Side-chain swaps in a minibinder against ribosome-binding factor A

The target was bacterial ribosome-binding factor A.

Target sequence: MSKRTEQVAELLRSTINQIIIKDFEAPKGTLVSVSEVTVAPDLKNATALVSIIPNNKIGSALEAIKKFTGHVQRELGSHISIKITPRINFELDERDLKYKAIDEALKN

Starting binder sequence: MDELIRGLIDLVHDIRNKRFDPEKFRKFVQRIRASRRRSDDPEERHEARRAMRILRNLGFTVRFRRRRRRRRRRDDDRR

Predicted structure:
């Protein structure tokens, strides 16, 4: 919406992905990345959509990245020069899942 | 598909350990593209597509195999 929230969202997305690469111990055989961040107009809350592979391990990986939120919150404070760091909420990016479900339906 | 996921995890480990190898990365991208193109299994094609998206999310600019000749006009000519 605003140019400022879009700039903050992209900074968060990039920085969170760097933190994930550096520090996140994903469940064995999984990979988690942030595909999109949306920042609330008040700049105090942000939703980070995560893409997870493989699909059959989404539950455990999503739980793990949500437990990682505290670490992300602390690292963001040291990585970015925003006076107020938005609180991060991780949610599953369902866009690829919906596409896959359509694919499977067509197969059957 | 375990091979694609293993490759992604290896790439993350290589980056974490400051050992990014552009040639290994290029070969890995070609393997993903081949899997997407040749597999008769829609699930394998979908997972290959997701692997490419994950690379982009992590900050890798994955360029298509397009030659520079086909793409350079977009930015220089118009802007």
């Amino acid at each position: 919406m605003s140019k400022r929230t879009e700039q903050v969202a992209e900074l968060l997305r990039s920085t969170i992905n760097q933190i994930i690469i550096k520090d996140f111990e994903a469940p064995k055989g999984t990979l988690v990345s942030v595909s999109e961040v949306t920042v609330a107009p008040d700049l105090k809350n942000a939703t980070a959509l995560v893409s997870i592979i493989p699909n059959n391990k989404i539950g455990s990986a999503l739980e793990a990245i949500k437990k990682f939120t505290g670490h992300v919150q602390r690292e963001l404070g040291s990585h970015i020069s925003i006076k107020i760091t938005p609180r991060i909420n991780f949610e599953l990016d369902e866009r690829d899942l919906k596409y896959k479900a359509i694919d499977e339906a067509l197969k059957n | 598909m375990d091979e694609l996921i293993r490759g992604l995890i290896d790439l993350v480990h290589d980056i974490r350990n400051k050992r990014f190898d552009p040639e290994k990365f290029r070969k890995f991208v070609q393997r993903i593209r081949a899997s997407r193109r040749r597999s008769d299994d829609p699930e394998e094609r979908h997972e290959a597509r997701r692997a490419m998206r994950i690379l982009r999310n992590l900050g890798f600019t994955v360029r298509f195999r397009r030659r520079r000749r086909r793409r350079r006009r977009r930015d220089d000519d118009r802007r």

Every structure and every effect on binding described here was computed, not measured.

The first variant put R16W, P42M and L58Y into the starting design, and predicted affinity decreased sharply. Binder Arg16 had hydrogen-bonded to the backbone of target Ile21, Lys22 and Phe24, binder Leu58 had rested on target Ile21 and Ser33, and binder Pro42 had lacked a regular partner. The variant could not be placed reliably on the target. The bulky rings may have fitted poorly around target Ile21, although no swap was tested alone.

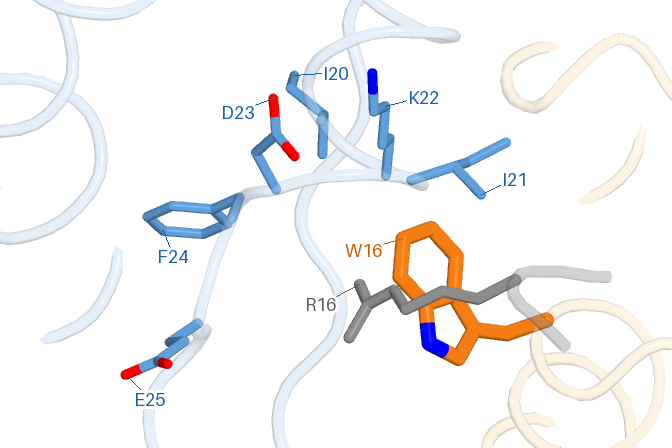
R16W near target Ile21, Lys22 and Phe24, with the old side chain gray, the new one orange and target residues blue. In every panel, a dashed line is a polar contact in that particular model; the text goes by what most predictions agree on, which may be fewer bonds.

V12L, R50Y and A51F together were computed to be strongly unfavorable. Binder Val12 had touched target Ile21, while binder Arg50 had formed a salt bridge with target Asp96 and a hydrogen bond to the backbone of target Ile52. Adjacent aromatic rings may have crowded the helix, but there was no dependable model of the complex to show it.

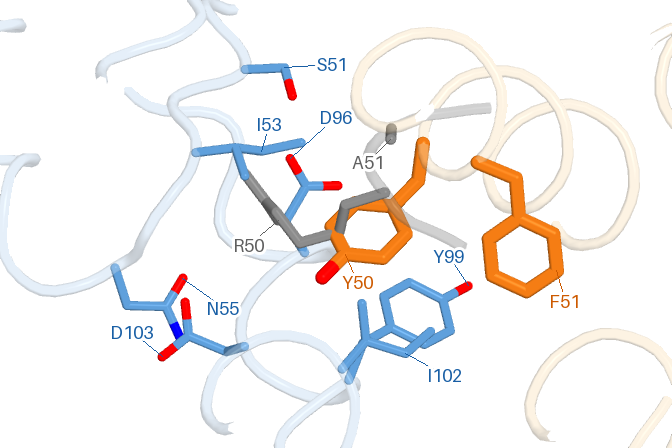
R50Y and A51F near target Ile53, Asp96 and Tyr99.

With I9F, H46N and R50N, the binder scored far below the start. Its Ile9 had lain against target Gly29, and its His46 and Arg50 had both engaged target Asp96. No clear binding arrangement emerged. The short, polar asparagines may have supplied neither the charge nor the packing to replace those contacts.

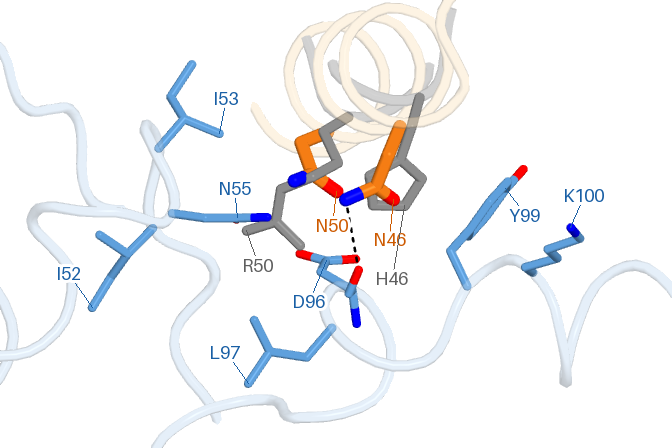
R50N and H46N near target Ile52, Asp96 and Tyr99.

The predicted effect of V12I, R16K and R49I was negative. Binder Val12 and Arg16 had both met target Ile21, whereas binder Arg49 had made no consistent contact. The first two swaps were conservative and the third removed a charge, but the variant's placement was too uncertain to explain the decline.

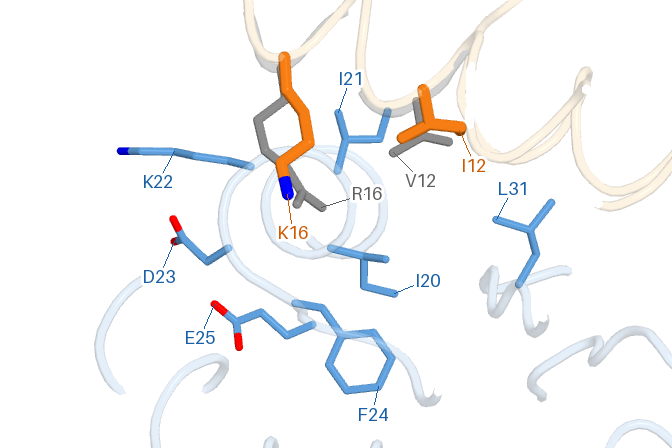
R16K and V12I near target Ile21, Phe24 and Leu31.

A variant carrying L8M, N57T and L58K was predicted to bind much more weakly. Binder Leu8 had contacted target Leu31, and binder Asn57 had lain along the target strand from Ser33 to Ser35, hydrogen-bonding to Ser33. The modelled complex was unreliable. One plausible cost was putting a charged lysine where binder Leu58 had covered the target's nonpolar Ile21.

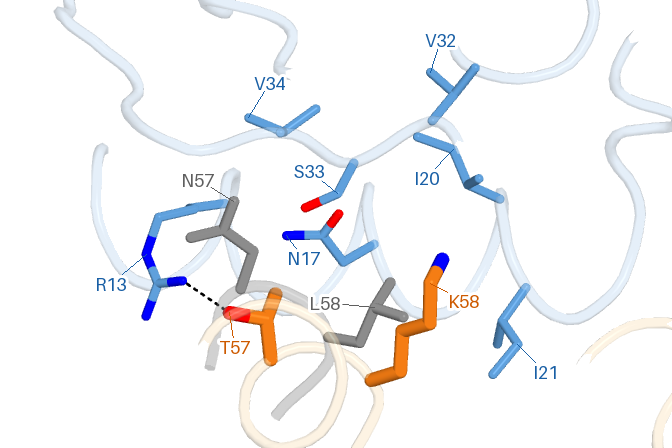
N57T and L58K near target Asn17, Ile21 and Ser33.

H46W, R50V and R53K left predicted affinity about unchanged, so the start remained the running best. Binder Trp46 kept histidine's hydrogen bond to the backbone of target Asp96. Binder Val50 gave up arginine's polar links but lay against target Ile53 and Asp96. Binder Lys53 kept the salt bridge to target Asp96 and added another to Asp93, though it sat near the target's positive Arg95. Elsewhere, binder Ile54 gained contacts while binder Val12 and Ile15 left target Ile21. Gains and losses apparently cancelled.

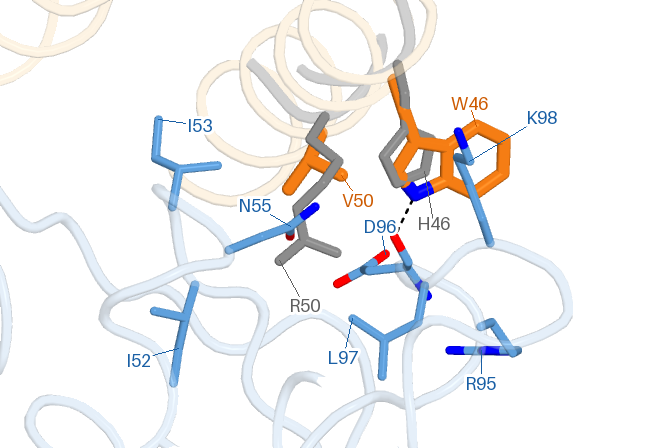
H46W and R50V near target Ile52, Ile53 and Asp96.

R53D, N57T and G59R scored far below the start. Binder Arg53 had paired with target Asp96, so an aspartate there could have turned attraction into repulsion. Binder Gly59 had no regular partner. Without a trustworthy structure, the repulsion remained an inference.

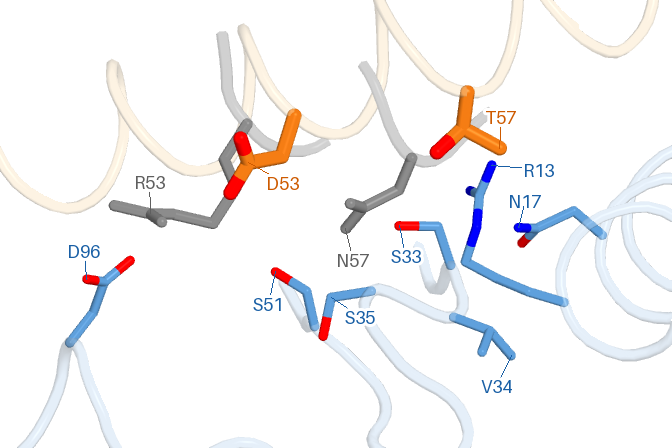
N57T and R53D near target Ser33, Ser35 and Asp96.

For R53A with N57L, the predicted effect was strongly negative. Alanine could not keep the salt bridge to target Asp96, nor leucine the side-chain hydrogen bond to target Ser33. Losing these polar links without compensation may have been why the binder found no well-defined position.

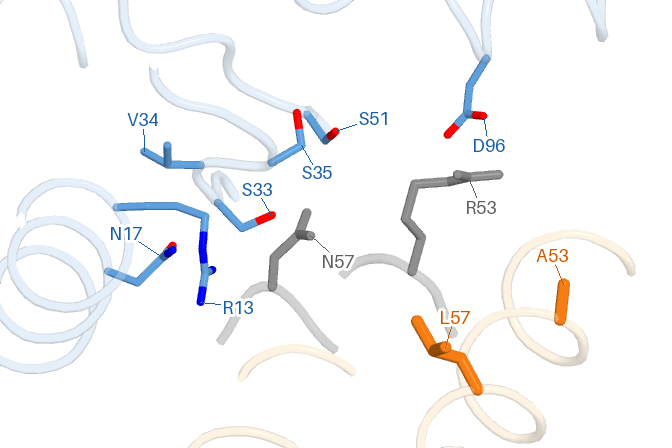
N57L and R53A near target Ser33 and Asp96, with the variant laid onto the earlier design's pose.

With I15Y, H46R and E47Y, predicted affinity increased, and this variant became the running best. In the binder's first helix, Tyr15 rested on target Ile21 as isoleucine had. In its third helix, Arg46 gave up histidine's contact with target Asp96, stayed against Tyr99 and formed a salt bridge with Asp103. Binder Glu47 had only grazed target Ile53, whereas Tyr47 covered both Ile53 and Pro54. An aromatic ring probably suited this nonpolar patch better than a carboxylate did, though the gain belonged to the swaps as a group.

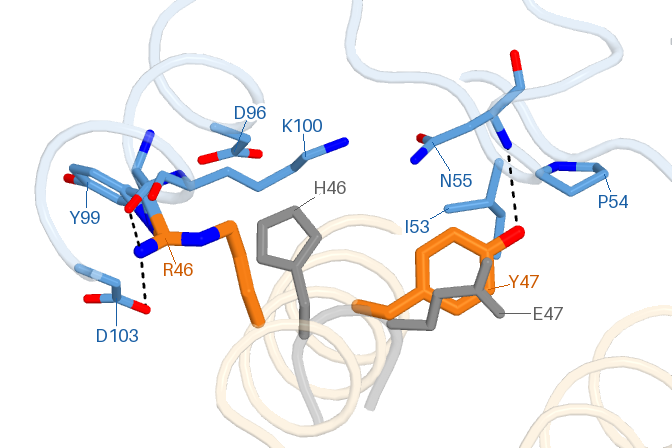
H46R and E47Y near target Ile53, Pro54, Tyr99 and Asp103.

R16K and R50V, added to that design, were computed to be unfavorable. Binder Arg16 had bonded to the backbone of target Ile21 and Lys22 and paired with Glu25, while lysine bonded only to the backbone of target Phe24. Binder Val50 still touched target Ile53 and Asp96 but lost arginine's hydrogen bonds to the Ile52 backbone and Asn55. In this arrangement, the lost polar contacts seemed to go largely unreplaced.

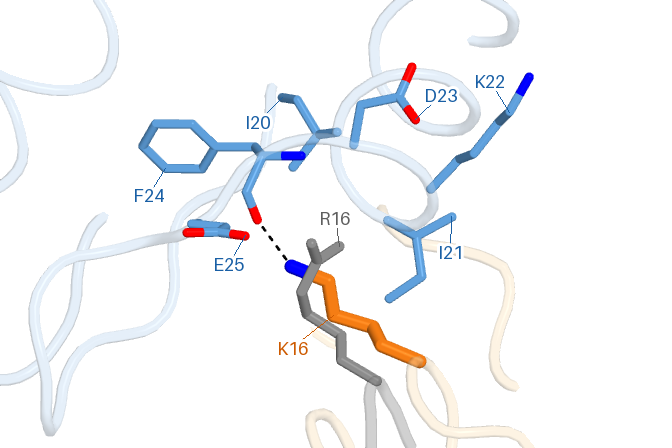
R16K near target Ile21, Lys22, Phe24 and Glu25.

The combination of R50T, L55K and L58N scored far below the running best. Threonine was too short to reproduce the reach of binder Arg50 toward target Ile52 and Asn55. Binder Leu55 had brushed target Leu31, and binder Leu58 had sat against target Ile20 and Ser33. Making both leucines polar probably spoiled a hydrophobic face, although no credible complex was obtained.

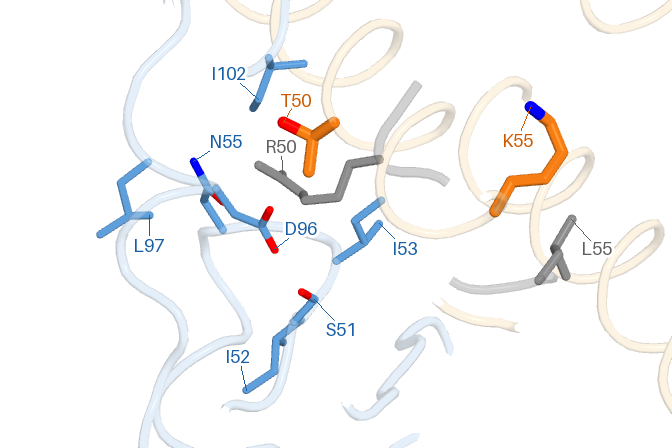
R50T and L55K near target Ile52, Ile53, Asn55 and Asp96.

V12I, R16K and M52L had a positive predicted effect and were carried forward. Binder Ile12 touched target Leu31, as valine had. Binder Lys16 traded arginine's contacts for packing against target Ile21 and a hydrogen bond to the Phe24 backbone, and binder Ile5 gained contact with target Ile53. Binder position 52 had no lasting partner before or after, and the contacts offered no clear reason for the gain. V12I and R16K had scored below the start when combined with R49I, so the accompanying residues evidently mattered.

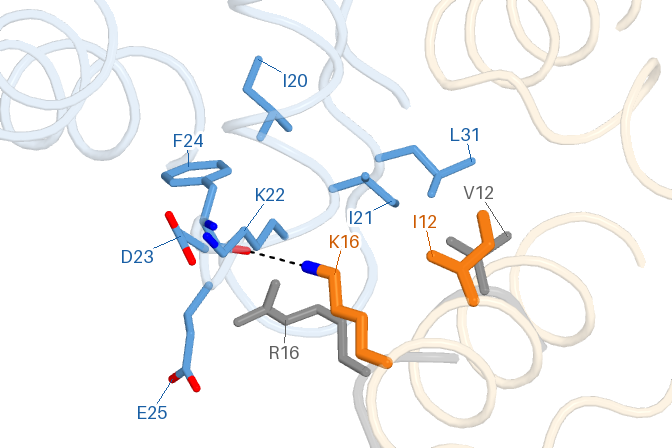
R16K and V12I near target Ile21, Phe24, Glu25 and Leu31.

A variant with R50V, N57T and D76P was predicted to bind more tightly and became the running best. The binder shifted on the target. Its Val50 lay against target Ser51 and Ile53, replacing arginine's hydrogen bonds to Ile52 and Asn55. Binder Asn57 had bonded to target Ser33 and the Val34 backbone, but Thr57 instead met the target helix at Asn17, Gln18 and Ile21. Binder position 76, in a loop, remained without a partner. The compact, branched side chains may have allowed a new fit together, since neither had been part of an improvement without the other, but no variant separated them from D76P.

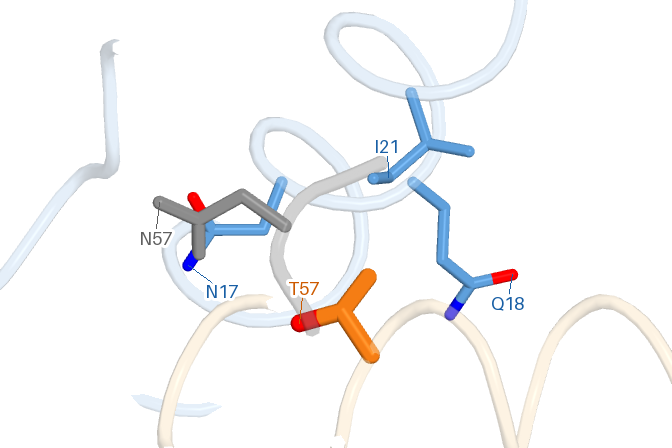
N57T near target Asn17, Gln18 and Ile21, with the old binder laid onto the new pose.

After I5T, L8Q and Y47F, predicted affinity decreased steeply. Binder Ile5 had covered target Leu31, Ile53 and Pro54, and binder Leu8 had also met Leu31. Binder Tyr47 had hydrogen-bonded to the backbone of target Asn55. The variant had no reliable placement, plausibly because the swaps both reduced the first helix's nonpolar surface and removed the tyrosine hydroxyl.

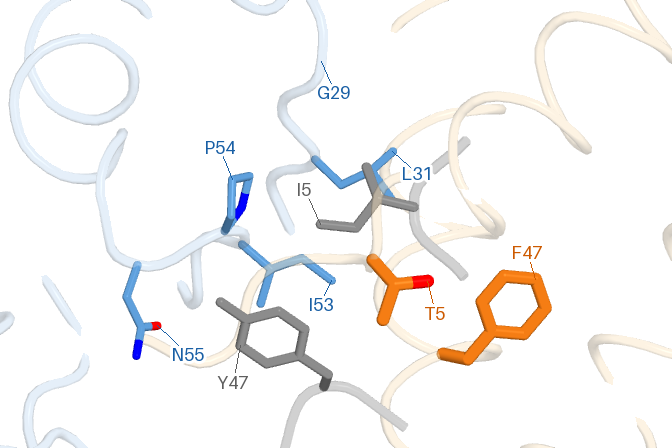
I5T and Y47F near target Leu31, Ile53, Pro54 and Asn55, with the variant laid onto the earlier design's pose.

K16N, Y47W and T57N were computed to be highly unfavorable. The binder moved again, and its restored Asn57 returned to target Ser33, giving up threonine's packing along the target helix. Binder Trp47 retained only target Ile53 from tyrosine's partners, while binder Asn16 bonded to the backbone of target Ile21 in place of lysine's contact with Lys22. Binder Ile5 also left target Leu31 and Pro54. The new hydrogen bonds apparently did not repay the lost packing.

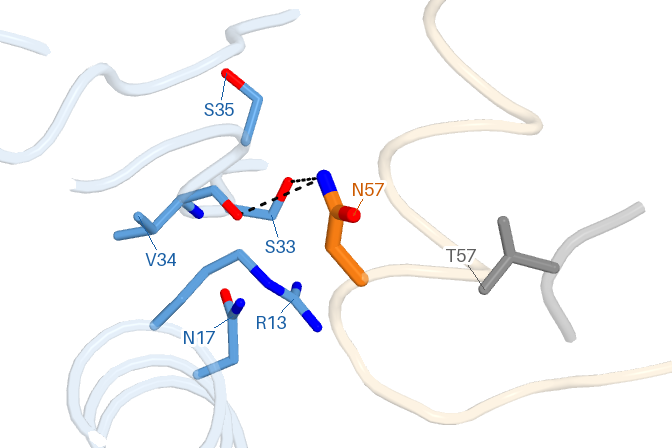
T57N near target Asn17, Ser33 and Val34, with the old binder laid onto the new pose.

With L4K, I12T and V50A, the binder was predicted to bind far more weakly. Its Leu4 and Ile12 had made only glancing contacts, the former with target Ile53 and the latter with target Ile21 and Leu31, and their polar replacements kept none consistently. Binder Ala50 scarcely reached target Ser51 and Ile53, where valine had sat snugly. Binder Ile9 also lost target Gly29 and Leu31, suggesting a wider loosening of the nonpolar interface.

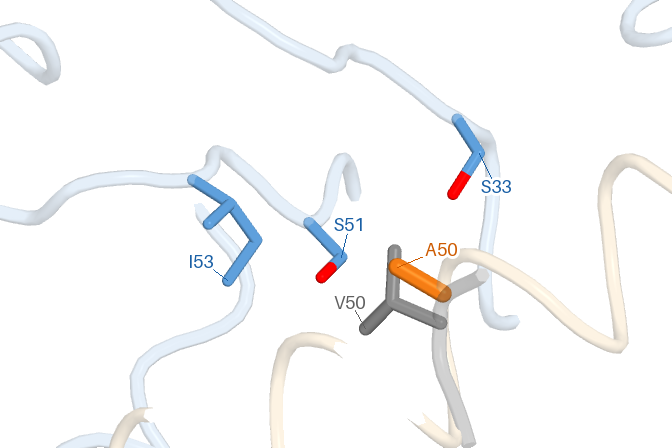
V50A near target Ser33, Ser51 and Ile53.

F60I with F64E scored above the running best, and both swaps were kept. Neither phenylalanine in the binder's third helix had engaged the target consistently, and Ile60 and Glu64 only skimmed target Gln18. Such light contact did not explain the gain, which may have arisen within the binder itself.

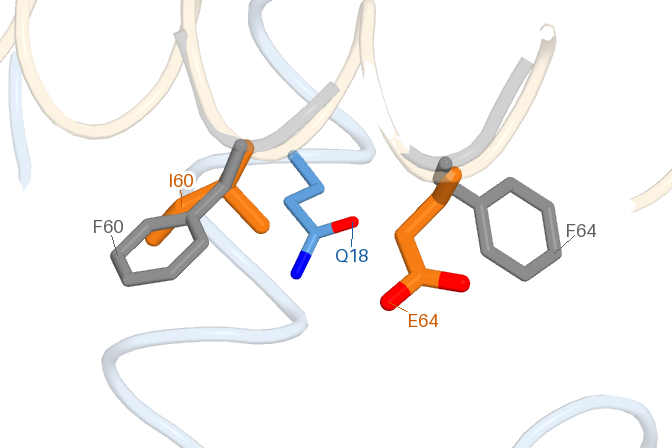
F60I and F64E near target Gln18.

That variant was the best overall and scored far above the start, with a confidently predicted interface. It carried V12I, I15Y, R16K, H46R, E47Y, R50V, M52L, N57T, F60I, F64E and D76P.

Final binder sequence: MDELIRGLIDLIHDYKNKRFDPEKFRKFVQRIRASRRRSDDPEERRYARVALRILRTLGITVRERRRRRRRRRRDPDRR

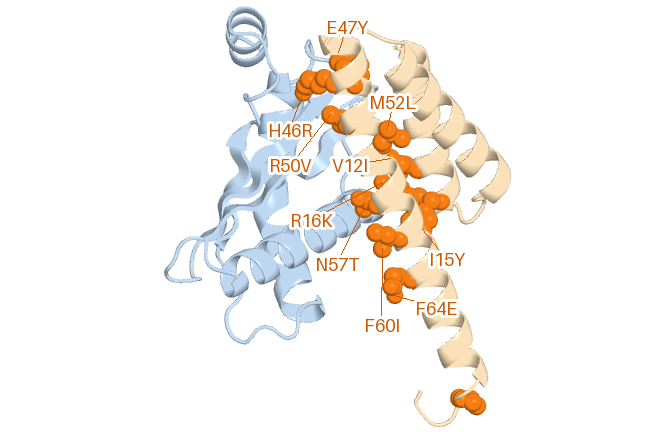
The whole final complex, with the target pale blue, the binder pale orange and side chains that differ from the start as orange spheres.

The predictions favored a binder whose first and third helices covered target Ile21, Leu31, Ile53 and Pro54 with largely nonpolar side chains. Binder Ile5, Leu8, Ile9 and Ile54 gathered around target Leu31, while binder Ile12, Tyr15 and Leu58 met target Ile21. Tyrosine at binder position 47 offered both a ring for target Ile53 and Pro54 and a hydrogen bond to the Asn55 backbone. Compact, branched residues were favored in combination at binder positions 50 and 57, with valine against the target strand and threonine against the target helix.

Long, positive side chains complemented this core. In the final model, binder Lys16 paired with target Glu25, binder Arg49 paired with target Asp96, and binder Arg46 hydrogen-bonded to target Asn55 and the Ile52 backbone.

The predictions disfavored variants with polar residues at binder positions 5, 8, 12 or 58, alanine at 50, an acid at 53, tryptophan at 16, or another aromatic in place of Tyr47. Because every variant combined swaps, these preferences applied to sets of residues, and a swap found in a poorly scoring set could still belong to a favorable one.